# Mutating an antibody Fv against a LexA repressor DNA-binding domain-containing protein

The target is the LexA repressor DNA-binding domain-containing protein of *Peptoclostridium litorale*.

Target sequence: MADDVKEYEITSLESQMLEYIRECQQVYCCSPTQREIGCRVDRCVSIVNRHLKKLENAGILKLRGVRRIEVVSASGDRKIRND

Starting Fv, with VH and VL each numbered sequentially: VH: DVQLQESGPSLVKPSQTLSLTCSVTGDSVTKQVWSWIRKFPGNRLEYMGYVSFSGSTRYNPSLKSRISITRDTSKNQYYLDLNSVTTEDTATYYCANTGNGYWGQGTLVTVSA VL: DIVLTQSPATLSVTPGNSVSLSCRASQSVEYALHWYQQKSHESPRLLIKATDERVSGIPSRFSGSGSGTDFTLSINSVETEDFGMYFCQQAGQFPVTFGGGTKLEIK

Computed backbone of the complex, before any changes:
Amino acid sequence: MADDVKEYEITSLESQMLEYIRECQQVYCCSPTQREIGCRVDRCVSIVNRHLKKLENAGILKLRGVRRIEVVSASGDRKIRND
Amino acid sequence: DVQLQESGPSLVKPSQTLSLTCSVTGDSVTKQVWSWIRKFPGNRLEYMGYVSFSGSTRYNPSLKSRISITRDTSKNQYYLDLNSVTTEDTATYYCANTGNGYWGQGTLVTVSA
Amino acid sequence: DIVLTQSPATLSVTPGNSVSLSCRASQSVEYALHWYQQKSHESPRLLIKATDERVSGIPSRFSGSGSGTDFTLSINSVETEDFGMYFCQQAGQFPVTFGGGTKLEIK
């Protein structure tokens, strides 16, 4: 049953990443690189990439290229998972 | 329809603090990133800083510790405080969310004795 | 800070002709270069973001190109409403910085 799939719960790290992406879009009119996200959230690029792909698979964002991250839905409406 | 409007004094004496208010309508001040930008005589623009969703701030290093950006969620306003002004701070000040294209009309602040 | 040098400082043009405005960055900003228009007594208006992405509602006669350090705003068949100041802005590095502007005026 497709309707028993739980809505993806955004982790605290992922919430920080989404906040920074939206901040960059509103300040800089473009998205940060994955490396810049890593510097902001104190994680290596591989961990950032893994979480960005999880968010994309959940339909929360689309990865369209370097500095081209489209946020599909606002993270502020989603439950944040502790840890 | 998001609208921004600056308010505050048009004349400030040197060494005083320049304080401006931006009134936001059409959205909550906590749901966007809000900036201050100024335009000097001679058309030079300077990005001063912003306050983000959580209330955290980032400031242009050229302003060092003179700048403070704060907000009041109950009034749906955010503020600029620029300490120890000199005549070089004479400019038109804009409140803005540049990524979404929201700008106030701008307010000219003259710093003179 | 990244310095943006706009040229020319003033560009005189007859309506109907096409123009190109230049913005050069002191170091690479990749594609993070934006163009604003500001007419007298108005706030800046974003025209082009990320080098070549025209903002919704901006006429198709405006286009952007470039990468790295060299960027161009092109206005095809200038109209009388297009006269005013044009600024480039980089967002490759904080603090974001602006060019000194190009004044587009009637010839």

All structures and binding outcomes here are computer predictions, not measurements.

## Trial 1: VH p.Gln32Arg

VH p.Gln32Arg leaves predicted binding essentially unchanged. In CDR-H1, Gln32 hydrogen-bonds to target Gln26, which the longer arginine only grazes. VH Ser52 also loses its bond to target Glu23. New contacts, including a salt bridge from VL Asp52 to target Arg68, may compensate. The starting design stays.

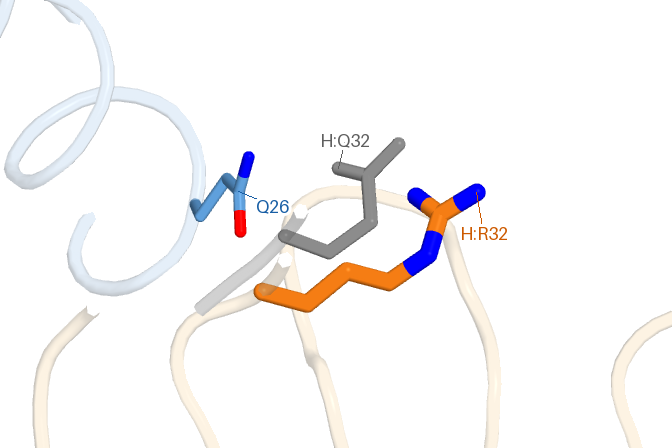
VH p.Gln32Arg beside target Gln26, with the old side chain gray, the new one orange and target residues blue. Each close-up shows one of several predicted models, with close polar atoms joined by dashes; the description keeps to bonds found in a majority of the models.

## Trial 2: VL p.Lys49Leu and p.Gly92Leu

Together, VL p.Lys49Leu and p.Gly92Leu give a predicted gain. Framework Lys49 hardly reaches target Cys29, whereas leucine rests against it, a plausible nonpolar match. In CDR-L3, Gly92 has no stable contact and Leu92 just brushes target Arg67. Neither mutation can be credited alone, and both enter the best design so far.

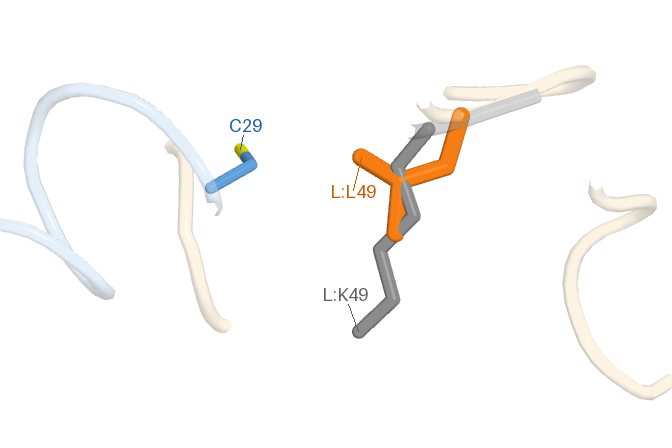
VL p.Lys49Leu near target Cys29.

## Trial 3: VH p.Thr98Leu

With VH p.Thr98Leu, the prediction holds level. Thr98 in CDR-H3 hydrogen-bonds to the backbone of target Gln26. Leucine has no hydroxyl but bonds to that backbone through its own main chain, which may explain the tolerance. Thr98 is retained.

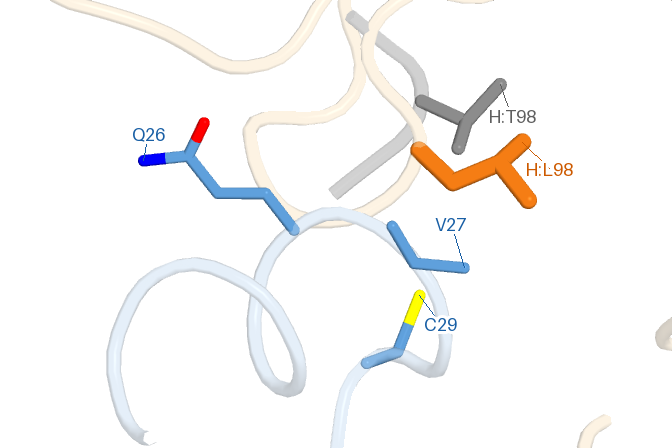
VH p.Thr98Leu with target Gln26, Val27 and Cys29.

## Trial 4: VH p.Phe53Tyr and p.Arg58Asn

A predicted loss follows VH p.Phe53Tyr and p.Arg58Asn, both in CDR-H2. Tyrosine keeps the ring's contacts with target Glu19, Arg22 and Glu23 and adds a hydrogen bond to Gln26. However, the shorter Asn58 gives up arginine's bond to target Tyr28, while VH Lys31 and Asn97 lose theirs to target Arg22 and Gln26. These losses may outweigh the new bond, and the pair is dropped.

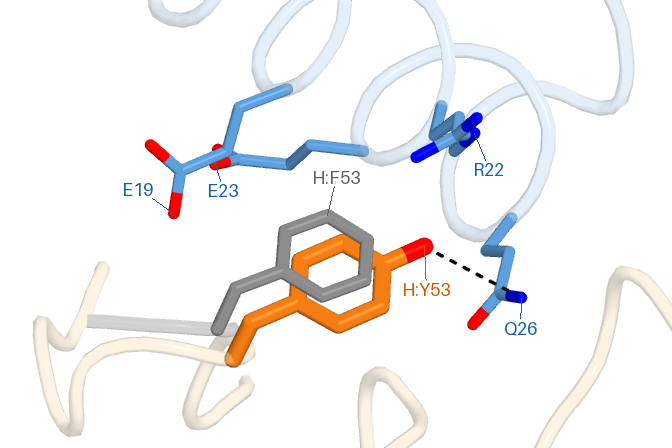
VH p.Phe53Tyr with target Glu19, Arg22, Glu23 and Gln26.

## Trial 5: VH p.Ser52Arg

VH p.Ser52Arg brings a predicted gain by itself. Serine in CDR-H2 offers target Glu23 a hydrogen bond, while arginine lies along the glutamate and forms a salt bridge with it. Charge pairing and added packing seem to outweigh any repulsion from nearby target Arg40. Arg52 joins the best design so far.

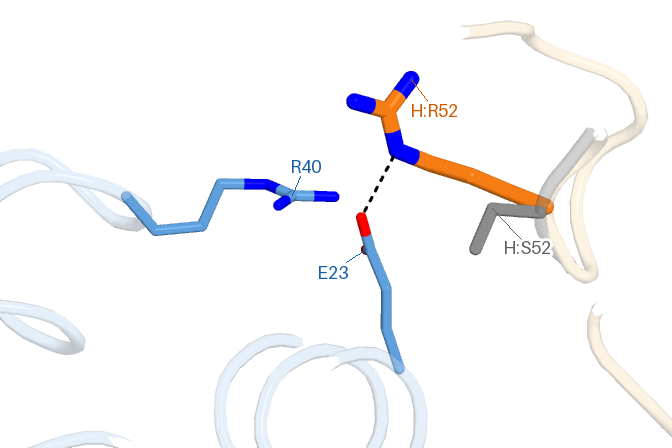
VH p.Ser52Arg with target Glu23 and Arg40.

## Trial 6: VH p.Thr98Val

Neither a predicted gain nor a loss comes of VH p.Thr98Val. Valine resembles threonine in shape but has a methyl in place of the hydroxyl. The bond to the target Gln26 backbone disappears, leaving faint contact with Gln26 and Cys29, so that bond appears dispensable. The mutation is not kept.

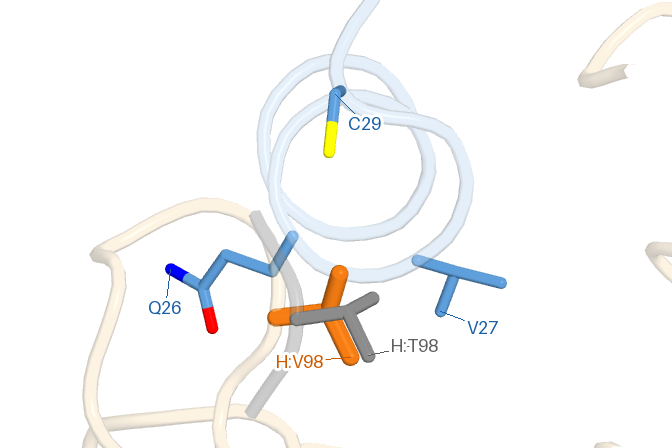
VH p.Thr98Val beside target Gln26, Val27 and Cys29.

## Trial 7: VH p.Tyr50Thr and VL p.Glu30Gln

Combining VH p.Tyr50Thr with VL p.Glu30Gln produces a large predicted loss. The variant cannot be placed reliably on the target, so its contacts are unknown. Beforehand, Tyr50 in CDR-H2 hydrogen-bonds to target Glu23 and lies against Glu23 and Val27, while Glu30 in CDR-L1 has no lasting contact at this stage. Removing the tyrosine is the likelier cause, though it is not tested alone. Both mutations are discarded.

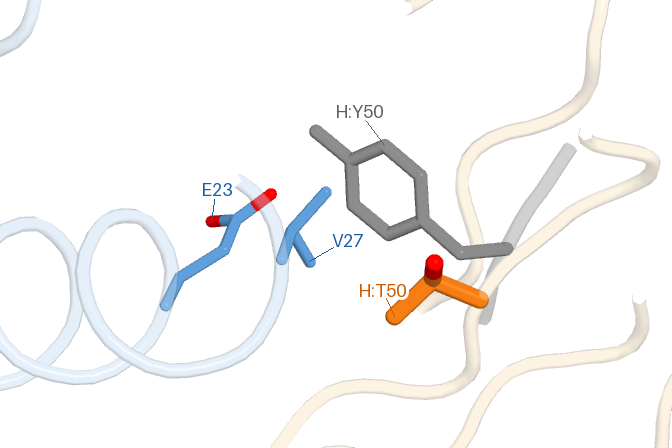
VH p.Tyr50Thr with target Glu23 and Val27.

## Trial 8: VL p.Ala32Leu and p.Phe94Trp

The pair VL p.Ala32Leu and p.Phe94Trp yields a predicted gain. In CDR-L1, leucine reaches target Arg67, where alanine makes no stable contact, and arginine's long side chain offers it some nonpolar surface. In CDR-L3, Phe94 sits against target Tyr28, but tryptophan only skims Val27 and Tyr28. VH Tyr47 now meets target Val27, and VL Leu46 takes over from Leu49 against target Cys29. The benefit could come from either mutation or from this rearrangement. Both are carried forward.

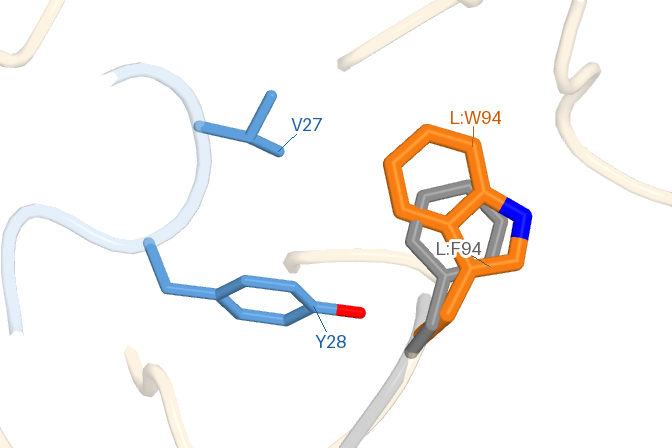
VL p.Phe94Trp near target Val27 and Tyr28.

## Trial 9: VH p.Phe53Gly

On its own, VH p.Phe53Gly causes a predicted loss. Phenylalanine covers target Glu19, Arg22 and Glu23 on a helix, whereas glycine scarcely reaches Glu19. VH Ser54 gains hydrogen bonds to target Glu19, but VH Gln32 loses its bond to Arg22 and VL Leu46 leaves Cys29. The new polar contacts apparently cannot replace the ring's packing, and Phe53 stays.

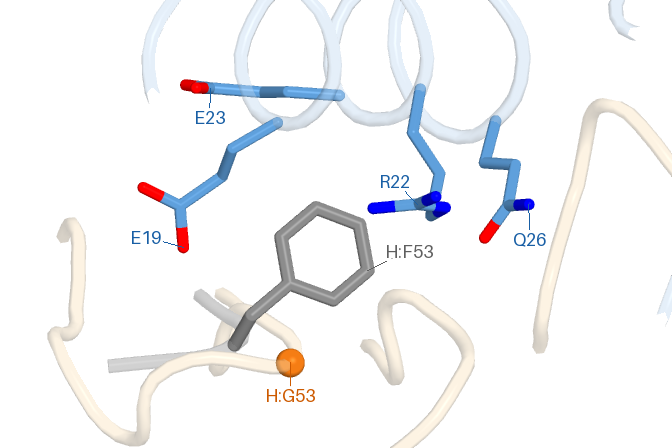
VH p.Phe53Gly with target Glu19, Arg22, Glu23 and Gln26.

## Trial 10: VH p.Phe53Pro and p.Asn97Phe

VH p.Phe53Pro with p.Asn97Phe comes out as a predicted loss. Proline holds none of the ring's contacts with the target helix. In CDR-H3, Phe97 still leans on target Gln26 but cannot make asparagine's hydrogen bond. VH Lys31 also loses its backbone bond to target Arg22. Either mutation could be responsible, and neither is adopted.

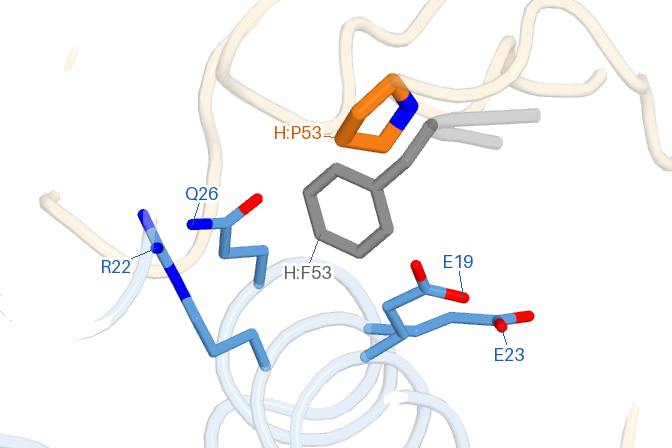
VH p.Phe53Pro beside target Glu19, Arg22, Glu23 and Gln26.

## Trial 11: VL p.Tyr31Lys and p.Gln93Leu

Predicted binding is about the same with VL p.Tyr31Lys and p.Gln93Leu. Tyr31 in CDR-L1 only grazes target Val66 and Arg67, and lysine makes no lasting contact. In CDR-L3, glutamine and leucine alike just brush target Tyr28. Both positions seem peripheral, and the best design so far stands.

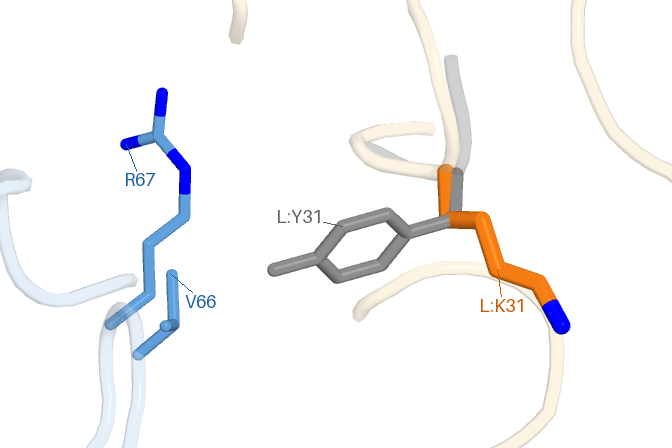
VL p.Tyr31Lys near target Val66 and Arg67.

## Trial 12: VH p.Tyr50Arg and VL p.Tyr31Glu

A large predicted loss accompanies VH p.Tyr50Arg and VL p.Tyr31Glu. Again no trustworthy bound arrangement emerges. Arginine could in principle pair with target Glu23, but it lacks the ring that Tyr50 lays across Glu23 and Val27. Since VL Tyr31 makes only faint contact and gives way to lysine in trial 11, suspicion falls mainly on VH position 50, although an effect of the new glutamate cannot be excluded. The pair is set aside.

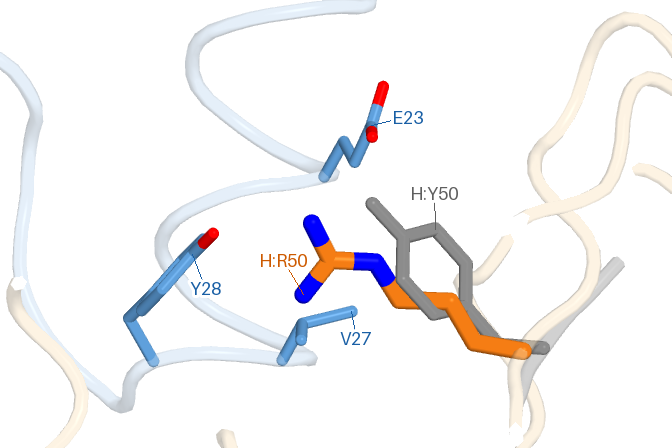
VH p.Tyr50Arg, with the variant laid onto the earlier design's pose, near target Glu23, Val27 and Tyr28.

## Trial 13: VH p.Lys31Asn and VL p.Glu53Gln

VH p.Lys31Asn and VL p.Glu53Gln make no appreciable difference to the prediction. Position 31 in CDR-H1 bonds to target Arg22 through its backbone, which asparagine does just as lysine does. In CDR-L2, neutral glutamine forfeits the salt bridge between Glu53 and target Arg68, suggesting that this charge pair adds little. Neither mutation is kept.

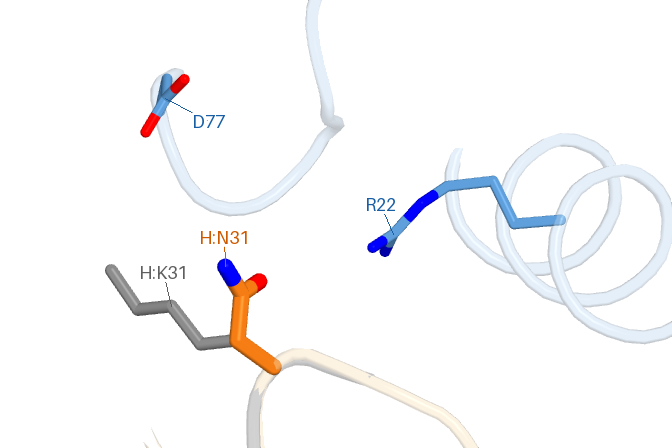
VH p.Lys31Asn with target Arg22 and Asp77.

## Trial 14: VH p.Phe53Trp and p.Thr98His

The result of VH p.Phe53Trp and p.Thr98His is a predicted loss. Tryptophan covers the same target residues as phenylalanine. Histidine preserves the bond to the target Gln26 backbone and adds packing against Val27 and Cys29. Around them, VL Trp94 and Val96 replace VH Tyr47 against target Val27, VH Gln32 loses its packing with Gln26, and VL Leu46 leaves Cys29. The bulkier rings may displace their neighbors, but the contacts give no clear explanation. Both are dropped.

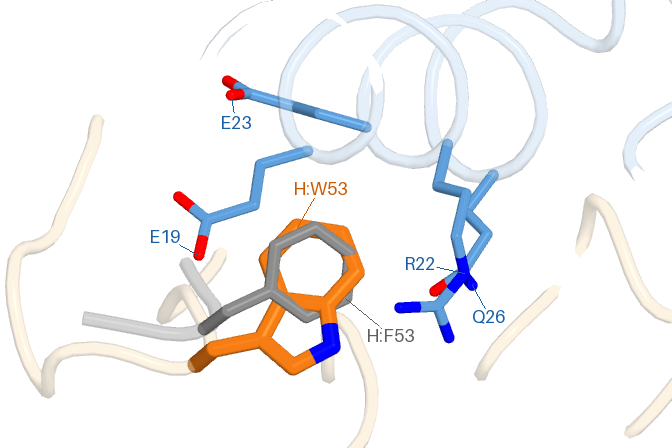
VH p.Phe53Trp with target Glu19, Arg22, Glu23 and Gln26.

## Trial 15: VH p.Thr98Asn

VH p.Thr98Asn is neutral in the prediction. The hydrogen bond shifts from the backbone of target Gln26 to that of Val27, and VL Trp94 gains a backbone bond to target Tyr28. As with leucine and valine, a modestly sized replacement seems easily accommodated. Thr98 remains.

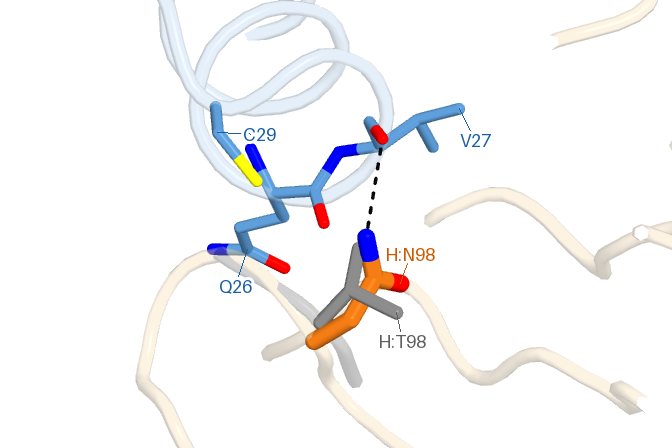
VH p.Thr98Asn near target Gln26, Val27 and Cys29.

## Trial 16: VH p.Arg52Ser and VL p.Trp94Phe

Restoring the starting residues through VH p.Arg52Ser and VL p.Trp94Phe leads to a predicted loss. Serine reduces the salt bridge and packing at target Glu23 to a hydrogen bond. Phe94 settles back against target Tyr28, but VH Tyr47 leaves Val27, and VH Gln32 loses its bond to Arg22 and its packing with Gln26. The result agrees with the benefit of Arg52 in trial 5 and leaves the separate value of Trp94 unresolved. The reversions are not adopted.

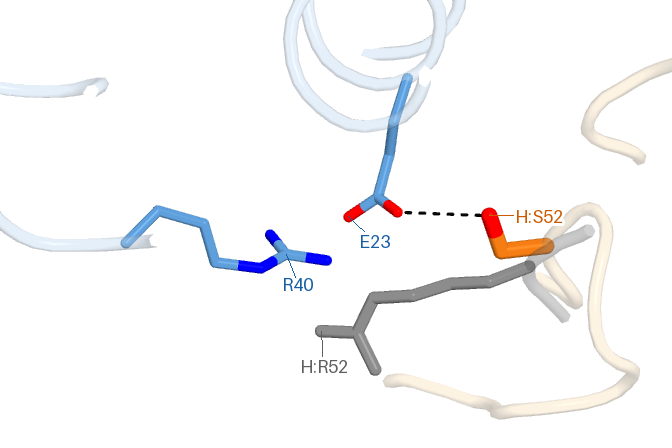
VH p.Arg52Ser beside target Glu23 and Arg40.

## The final design

The best design overall comes from trial 8 and carries VH p.Ser52Arg with VL p.Ala32Leu, p.Lys49Leu, p.Gly92Leu and p.Phe94Trp. It shows a large predicted gain over the start, and its interface is modelled with confidence.

Final sequences: VH: DVQLQESGPSLVKPSQTLSLTCSVTGDSVTKQVWSWIRKFPGNRLEYMGYVRFSGSTRYNPSLKSRISITRDTSKNQYYLDLNSVTTEDTATYYCANTGNGYWGQGTLVTVSA VL: DIVLTQSPATLSVTPGNSVSLSCRASQSVEYLLHWYQQKSHESPRLLILATDERVSGIPSRFSGSGSGTDFTLSINSVETEDFGMYFCQQALQWPVTFGGGTKLEIK

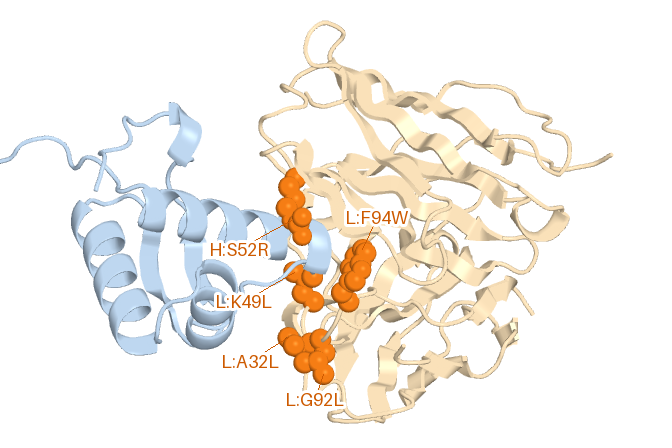
The whole final complex, with the target pale blue, the binder pale orange and side chains that differ from the start as orange spheres.

## What this target wants from a binder

The predictions favor an interface centered on the target's helical residues from Glu19 to Tyr28. At target Glu23, they favor a long, positive side chain at VH 52, supported by the ring and hydroxyl of VH Tyr50. Phenylalanine at VH 53 is preferred for covering target Glu19, Arg22 and Glu23.

Target Gln26 is held by the amides of VH Gln32 and Asn97 and the backbones of VH Val33 and Gly99, although the Gln32 bond appears replaceable. Target Tyr28 takes a hydrogen bond from VH Arg58, a backbone bond from VL His34, and nonpolar contact from VL Ala91 and Val96. Near target Cys29 and Arg67, the predictions favor leucines on VL, though these are only tested in paired mutations.

The main things to avoid are replacing VH Tyr50 and removing the ring at VH 53. Both paired trials that alter Tyr50 give large predicted losses, and even larger rings at 53 fare worse in the combinations tried. By contrast, modestly sized substitutions at VH 98 and the loss of the salt bridge to target Arg68 appear to matter little.